User: The target is the mRNA interferase RelE/StbE from Thermodesulfobacteriota: MAYKIKYTPATLKQLSKLDKPIAKKIMDYMDDRAEHPTGAGKALKGNLKGHWRHRVGNYRVISFIDDDVLTVLVVRIGHRKNVYHK

The starting binder is a nanobody of 124 residues: QVQLQESGGGLVQAGESLRLSCAASGGTDSILGMGWFRQAPGKEREFVASINRITGKTYAMDFVKGRFTISRDNSKNTLYLQMNSLKPEDTAVYYCAAAEYSYRATDPSDYDYWGQGTQVTVSS

Structure prediction before any mutation:
């Protein structure tokens, strides 16, 4: 059962500004979420229930997983050195 | 608004090659996937190949691997389909399509923008 991988407009803009090898690494990891939506990610709690944090190199990727429509939506991408997006 | 315009179709003999082009214009920031579909007379529109606009990674159906190559010119915002070793069964209208948020989709309903199509006819 394969999930669709989608990106918010904001995250696509972020990816288009990253160096291509870095963007490819992130997107390749997320492509693998089609078959393994949670991967080795960490489930988030509280007001972020349903969201998962992934580590891809020096980046953190937050996705929302919707099992009802089989979709993984990337909602946030941030460098680990940034303290939670100003 | 995103607009797609195909060109390069025509009549060729079996074994020959064609290169289709698709010029994209308008606000493309939300476009992740660009691809080609084809529709033969009396058949449903079928996925041929797609490319990730950001990374250049491609995805293609097995029936065209080795004969068709999808590519994109980043500087011209133009999508290409190089079709080699054409066969009469490749005869179809070829459509350029673009999808917000995904590039791996093979279902036409996952594509948000469509060109008008270009006819490819392969005679024996």
């Amino acid at each position: 059962m394969a999930y669709k991988i989608k990106y918010t407009p904001a995250t696509l803009k972020q990816l288009s500004k990253l160096d291509k090898p870095i963007a490819k690494k992130i997107m390749d990891y997320m492509d693998d979420r089609a078959e393994h939506p949670t991967g080795a990610g960490k489930a988030l709690k509280g007001n972020l229930k349903g969201h998962w944090r992934h580590r891809v190199g020096n980046y953190r990727v937050i996705s929302f997983i919707d099992d009802d429509v089989l979709t993984v939506l990337v909602v946030r991408i941030g460098h680990r050195k940034n303290v939670y997006h100003k | 608004q995103v607009q797609l315009q195909e060109s390069g179709g025509g009549l060729v003999q079996a074994g020959e090659s064609l290169r289709l082009s698709c010029a994209a214009s308008g606000g493309t920031d939300s476009i992740l996937g660009m691809g080609w579909f084809r529709q033969a007379p009396g058949k449903e529109r079928e996925f041929v190949a797609s490319i990730n606009r950001i990374t250049g990674k491609t995805y293609a159906m097995d029936f065209v691997k080795g004969r068709f190559t999808i590519s994109r010119d980043n500087s011209k915002n133009t999508l290409y389909l190089q079709m080699n070793s054409l066969k009469p069964e490749d005869t179809a209208v070829y459509y350029c399509a673009a999808a917000e948020y995904s590039y791996r989709a093979t279902d036409p309903s996952d594509y948000d923008y469509w060109g008008q199509g270009t006819q490819v006819t392969v005679s024996s």

What is the site like?

Expert: It spans a target strand, Lys4 to Tyr7, and helices where Leu12, Leu15, Ala23 and Met27 offer nonpolar surface beside acidic Asp28 and Asp31. The binder's CDR2 lies against the helices, CDR3 reaches the strand, and CDR1 touches both. Numbering is sequential along each chain, not by an antibody scheme. All structures here are computed, and each verdict rests on a predicted interface score rather than a measured affinity.

User: The starting binder is the reference until something beats it. The first trial is Thr55→Ile + Tyr103→Ser. Thr55 in CDR2 rests on target Ala23 and Lys24, while Tyr103 in CDR3 lies against target Asp31 and hydrogen-bonds to it. What happens?

Expert: The pair is superior by the score and becomes the reference. Ile55 keeps both contacts and adds target Met27, while Ser103 only grazes target Ile5. Binder Ile54 gains target Leu12, and binder Tyr101 leaves target Lys6. Fuller nonpolar packing may help, but neither substitution is tested alone.

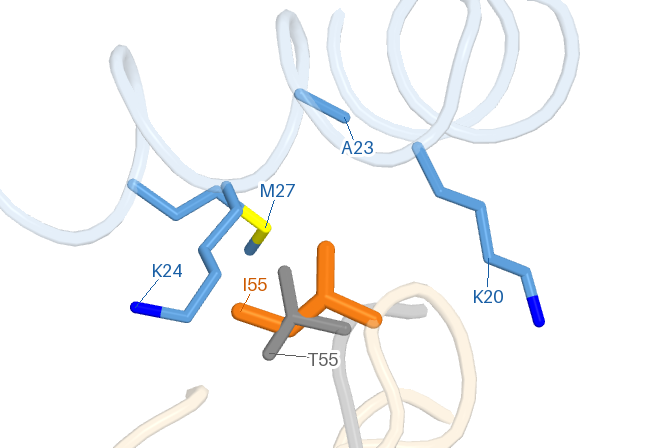
Thr55→Ile beside target Lys20, Ala23, Lys24 and Met27, with the old side chain gray, the new one orange and target residues blue. The close-ups each come from a single predicted structure, whose polar contacts are dashed; the discussion ignores those that don't recur across predictions.

User: What about Ala105→Ser, at a CDR3 position with no lasting target contact?

Expert: It is inferior by the score. Serine makes no lasting contact either, so the contacts leave this unexplained.

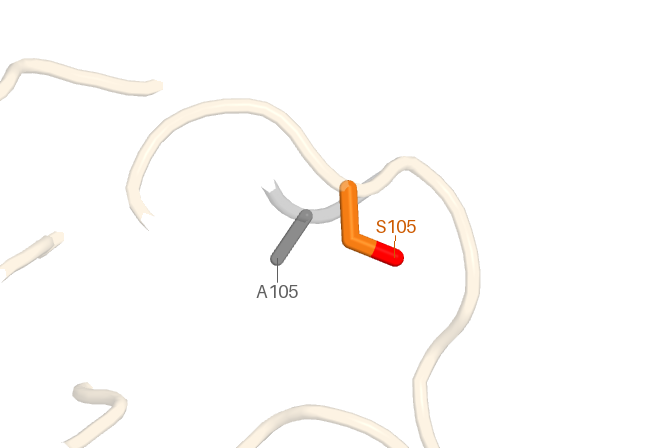
Ala105→Ser, with the old binder overlaid on the new pose and no target residue near enough to draw.

User: Next is Asp29→Leu + Ser103→Gly. Asp29 in CDR1 brushes target Leu12, as Ser103 does target Ile5.

Expert: By the score this is inferior, and the binder's placement becomes uncertain. Glycine may loosen CDR3, or leucine may disturb CDR1.

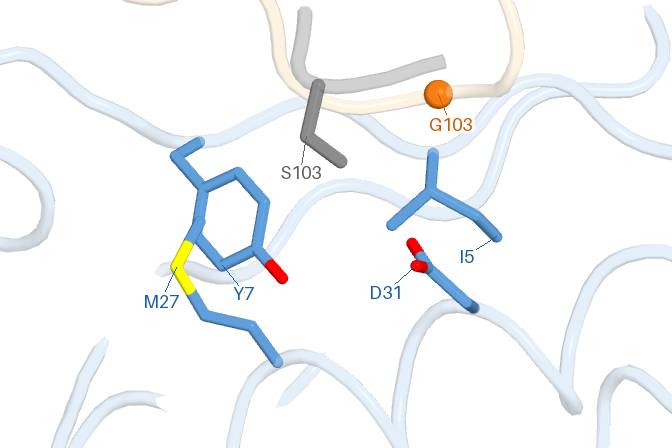
Ser103→Gly overlaid on the earlier pose, near target Ile5, Tyr7, Met27 and Asp31.

User: And Ile54→Asp + Asp110→Trp? Ile54 in CDR2 sits against target Leu12, Leu15 and Ser16, and Asp110 in CDR3 forms a salt bridge with target Lys4.

Expert: That variant is far inferior by the score, with no reliable pose. It puts a charge against leucines and removes the acid of a salt bridge, and either could be costly.

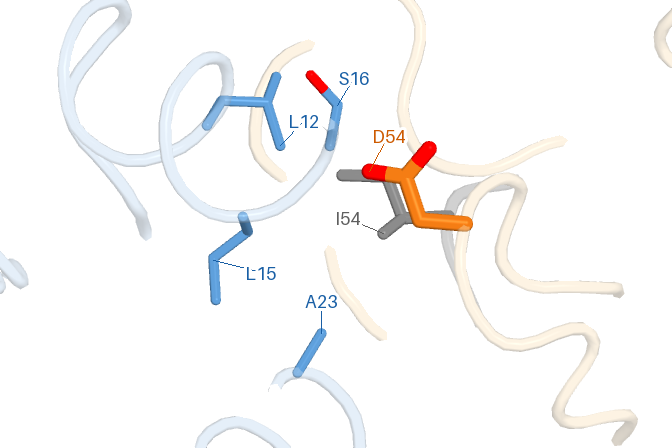
Ile54→Asp overlaid on the earlier pose, near target Leu12, Leu15, Ser16 and Ala23.

User: How does Leu32→Val + Ile55→Val fare? Leu32 in CDR1 touches target Tyr7, Leu12 and Met27, and Ile55 touches target Ala23, Lys24 and Met27.

Expert: It is about level by the score, so the reference stays. Val32 keeps only target Leu12, and Val55 loses target Met27. Meanwhile binder Asp29 and Tyr101 pick up target Pro9 and Lys6 respectively, which may offset the shorter side chains.

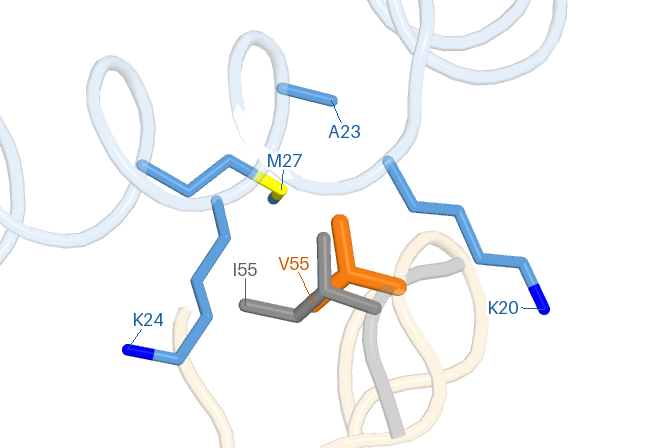
Ile55→Val beside target Lys20, Ala23, Lys24 and Met27.

User: What does Ile54→Val do, where isoleucine meets target Leu12, Leu15 and Ser16?

Expert: The score rates it far inferior, and the binder cannot be placed with confidence. Valine is just one carbon smaller, which suggests that reach into this nonpolar patch matters.

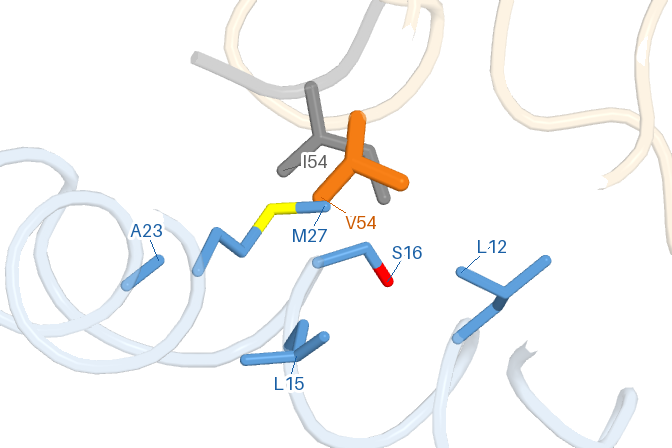
Ile54→Val beside target Leu12, Leu15, Ser16, Ala23 and Met27.

User: Consider Asn52→Ile. This CDR2 asparagine only skims target Met27.

Expert: The result is far inferior by the score, without a dependable pose. So light a contact does not explain that; perhaps the asparagine's polar group helps shape the loop.

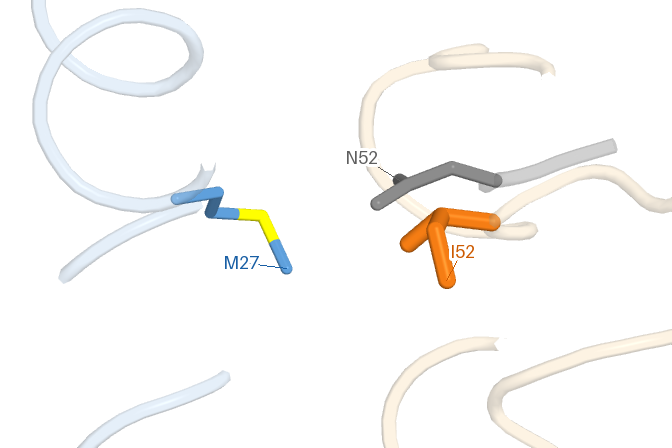
Asn52→Ile beside target Met27.

User: What of Ile54→Val + Arg104→Lys? Ile54 lies on target Leu12, Leu15 and Ser16, and Arg104 in CDR3 lightly touches target Asp31 and Ala34.

Expert: This is inferior by the score. Val54 meets target Leu15 and Met27 but loses Leu12 and Ser16, Lys104 has no stable contact, and binder Tyr101 regains target Lys6. Valine again accompanies a setback, though it is unclear why the pair suffers less than valine alone.

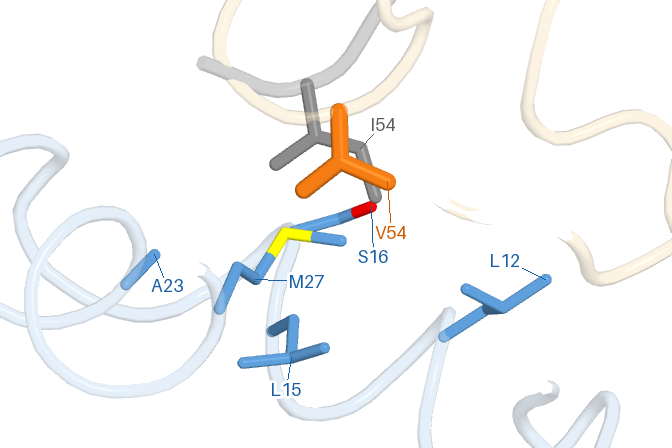
Ile54→Val among target Leu12, Leu15, Ser16, Ala23 and Met27.

User: And Ile55→Tyr, at the position covering target Ala23, Lys24 and Met27?

Expert: Tyrosine is inferior by the score. It keeps target Lys24 and Met27 and hydrogen-bonds to target Asp28, but gives up Ala23. The ring probably fits this helix surface less well than a compact, branched side chain.

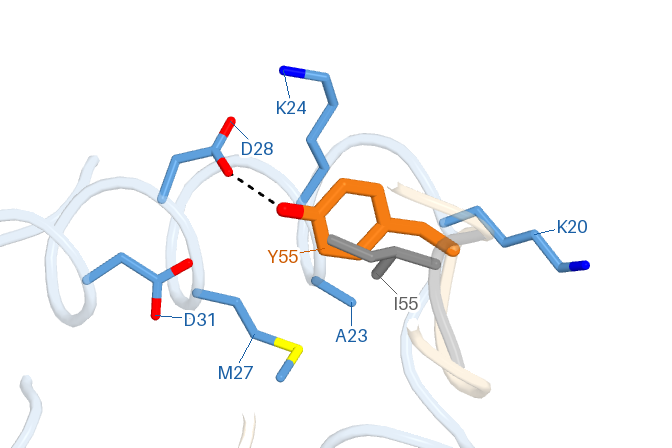
Ile55→Tyr beside target Ala23, Lys24, Met27 and Asp28.

User: Next is Ser102→Leu in CDR3, where serine has only a glancing contact with target Ile5.

Expert: It is far superior by the score and becomes the reference. Leu102 lies against target Lys4 and Lys6, and binder Ser103 gains a backbone-to-backbone hydrogen bond with target Ile5. Lysines have long hydrocarbon stems beneath their charged tips, so leucine probably rests on those and steadies CDR3 along the strand.

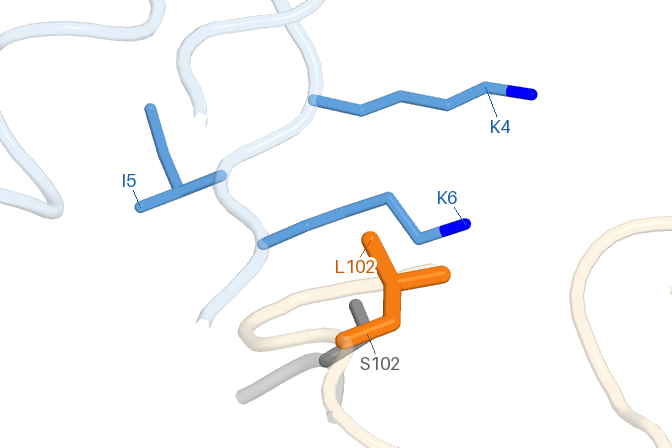
Ser102→Leu beside target Lys4, Ile5 and Lys6.

User: What about Ile54→Phe + Tyr101→Lys? Ile54 now touches target Leu12, Leu15, Ser16 and Met27. Tyr101 in CDR3 shares a backbone hydrogen bond with target Tyr7 and leans on target Pro9 and Leu12.

Expert: Together they are far inferior by the score, and no trustworthy pose emerges. Phenylalanine may crowd the helices, while lysine trades a packing ring for a flexible charge.

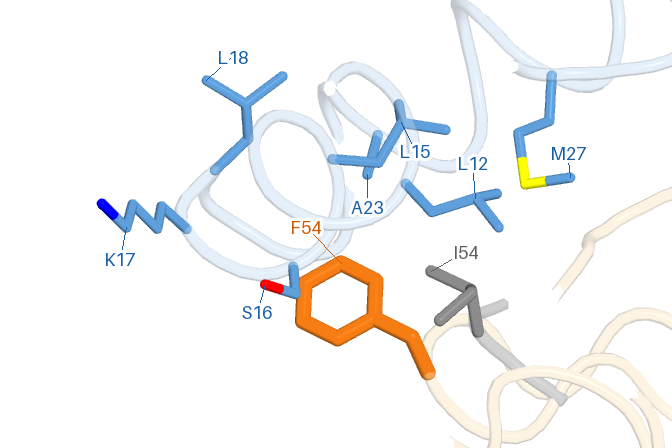
Ile54→Phe beside target Leu12, Leu15, Ser16 and Met27.

User: And Ile55→His + Ser103→Val? Ile55 covers target Ala23, Lys24 and Met27. Ser103 has its backbone bond to target Ile5 and a hydrogen bond to target Asp31.

Expert: By the score, the variant is far inferior, and its pose is unresolved. Histidine may fit poorly, as tyrosine seems to, and valine lacks serine's hydroxyl. Their effects cannot be separated.

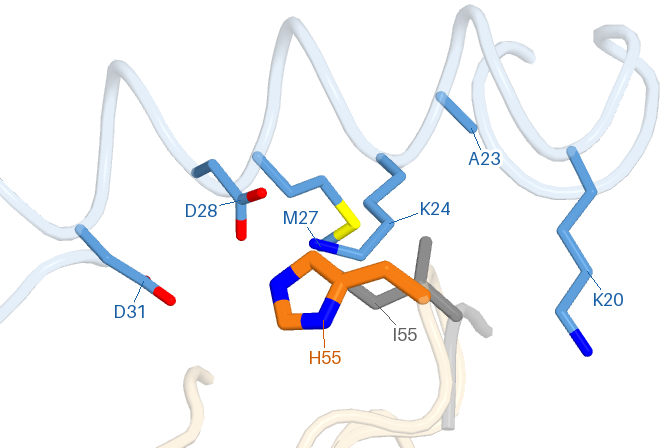
Ile55→His overlaid on the earlier pose, near target Ala23, Lys24, Met27 and Asp28.

User: How about Tyr101→Thr + Arg104→Lys? Tyr101 engages target Tyr7, Pro9 and Leu12, while Arg104 just reaches target Asp31.

Expert: This trial is far inferior by the score. Thr101 touches target Lys6 in place of those partners, Lys104 holds no steady contact, and binder Ser103 loses its backbone bond to target Ile5. The tyrosine ring may help align CDR3 with the strand, though losing arginine could also contribute.

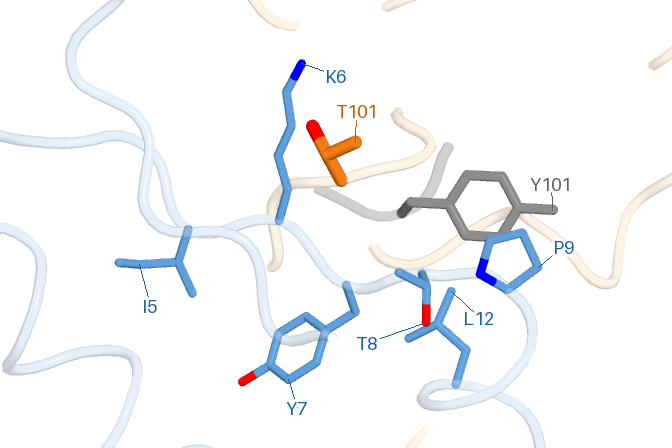
Tyr101→Thr beside target Lys6, Tyr7, Pro9 and Leu12.

User: What does Ile54→Phe do alone, at the contact with target Leu12, Leu15, Ser16 and Met27?

Expert: It is inferior by the score. Phe54 retains only target Met27, and binder Asn52 and Ile55 lose target Met27 and Ala23 respectively. Binder Lys57 trades its salt bridge with target Asp31 for one with target Asp32, while binder Tyr59 gains target Asp31 and binder Arg104 gains target Ile5. The ring seems too bulky for the patch and likely shifts CDR2.

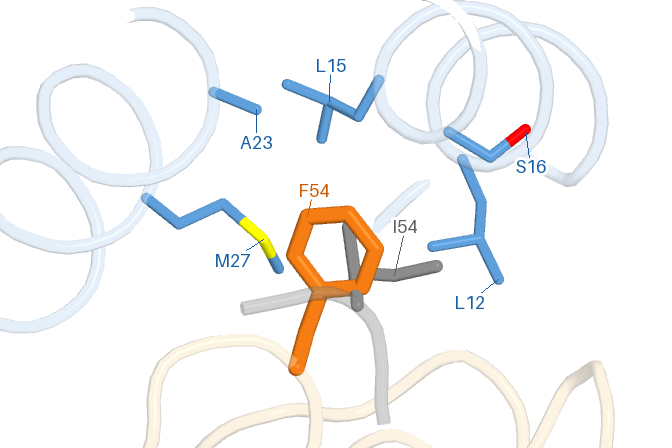
Ile54→Phe among target Leu12, Leu15, Ser16, Ala23 and Met27.

User: Then Ser30→Asp + Leu102→Arg? Ser30 in CDR1 grazes target Leu12, and Leu102 rests on target Lys4 and Lys6.

Expert: The score marks it far inferior, with no convincing placement. Arginine beside two lysines would plausibly be repelled, but the new aspartate may share the blame.

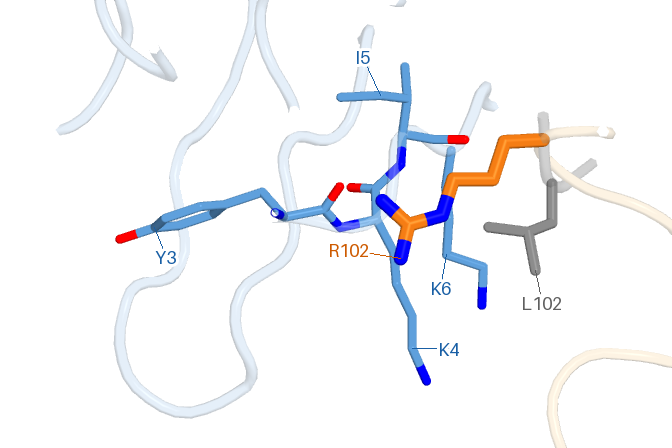
Leu102→Arg overlaid on the earlier pose, near target Tyr3, Lys4, Ile5 and Lys6.

User: What about Gly33→Ala + Ser103→Glu? Gly33 in CDR1 has no persistent target contact, and Ser103 hydrogen-bonds to target Asp31 and the backbone of target Ile5.

Expert: The pair is superior by the score and becomes the reference. Ala33 makes no persistent contact either. Glu103 keeps the backbone bond and packs against target Ile5, although its charge sits near the similarly negative target Asp31. That aspartate gains packing from binder Tyr59 and a salt bridge from binder Arg104, which may offset the repulsion. Alanine could also stiffen CDR1, so neither substitution takes sole credit.

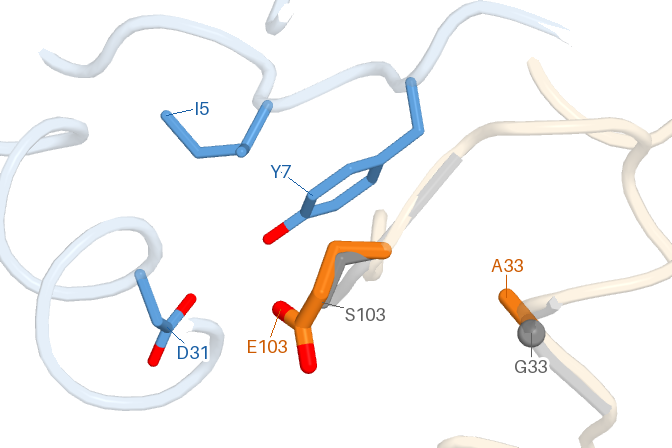
Gly33→Ala + Ser103→Glu, with target Ile5, Tyr7 and Asp31.

User: Which design is best overall?

Expert: The one carrying Gly33→Ala + Thr55→Ile + Ser102→Leu + Tyr103→Glu. It is far superior to the start by the score, and its interface is confidently predicted. Its sequence is: QVQLQESGGGLVQAGESLRLSCAASGGTDSILAMGWFRQAPGKEREFVASINRIIGKTYAMDFVKGRFTISRDNSKNTLYLQMNSLKPEDTAVYYCAAAEYLERATDPSDYDYWGQGTQVTVSS

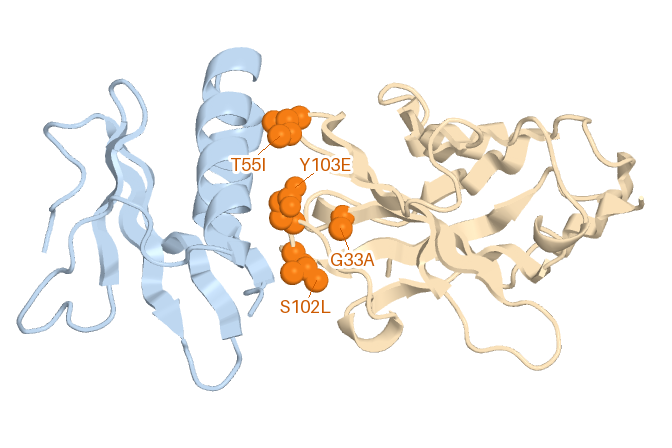
The whole final complex, with the target pale blue, the binder pale orange and side chains that differ from the start as orange spheres.

User: What does this target want from a binder?

Expert: Along the strand, the predictions favor backbone pairing of binder positions 101 and 103 with target Tyr7 and Ile5. They favor tyrosine at 101 over target Pro9 and Leu12, and leucine at 102 across target Lys4 and Lys6, the only gain traced to a single substitution. Binder Asp110 supplies an opposite charge for that Lys4.

On the helices, they favor medium-sized aliphatic side chains: binder Leu32, Ile54 and Ile55 around target Met27. Position 54 looks strict, since both valine and phenylalanine fall short, whereas valines at 32 and 55 together are tolerated. Target Asp28 and Asp31 are met by binder Lys57, with Tyr59 and Arg104 also on Asp31, and in that setting binder Glu103 is accommodated alongside Ala33.

The predictions argue against rings at binder positions 54 and 55, and against assuming that residues with little contact, such as Asn52 and Ala105, are free to change. Less firmly, because the evidence comes from paired substitutions, they disfavor a negative charge at 54 and a positive one at 101 or 102.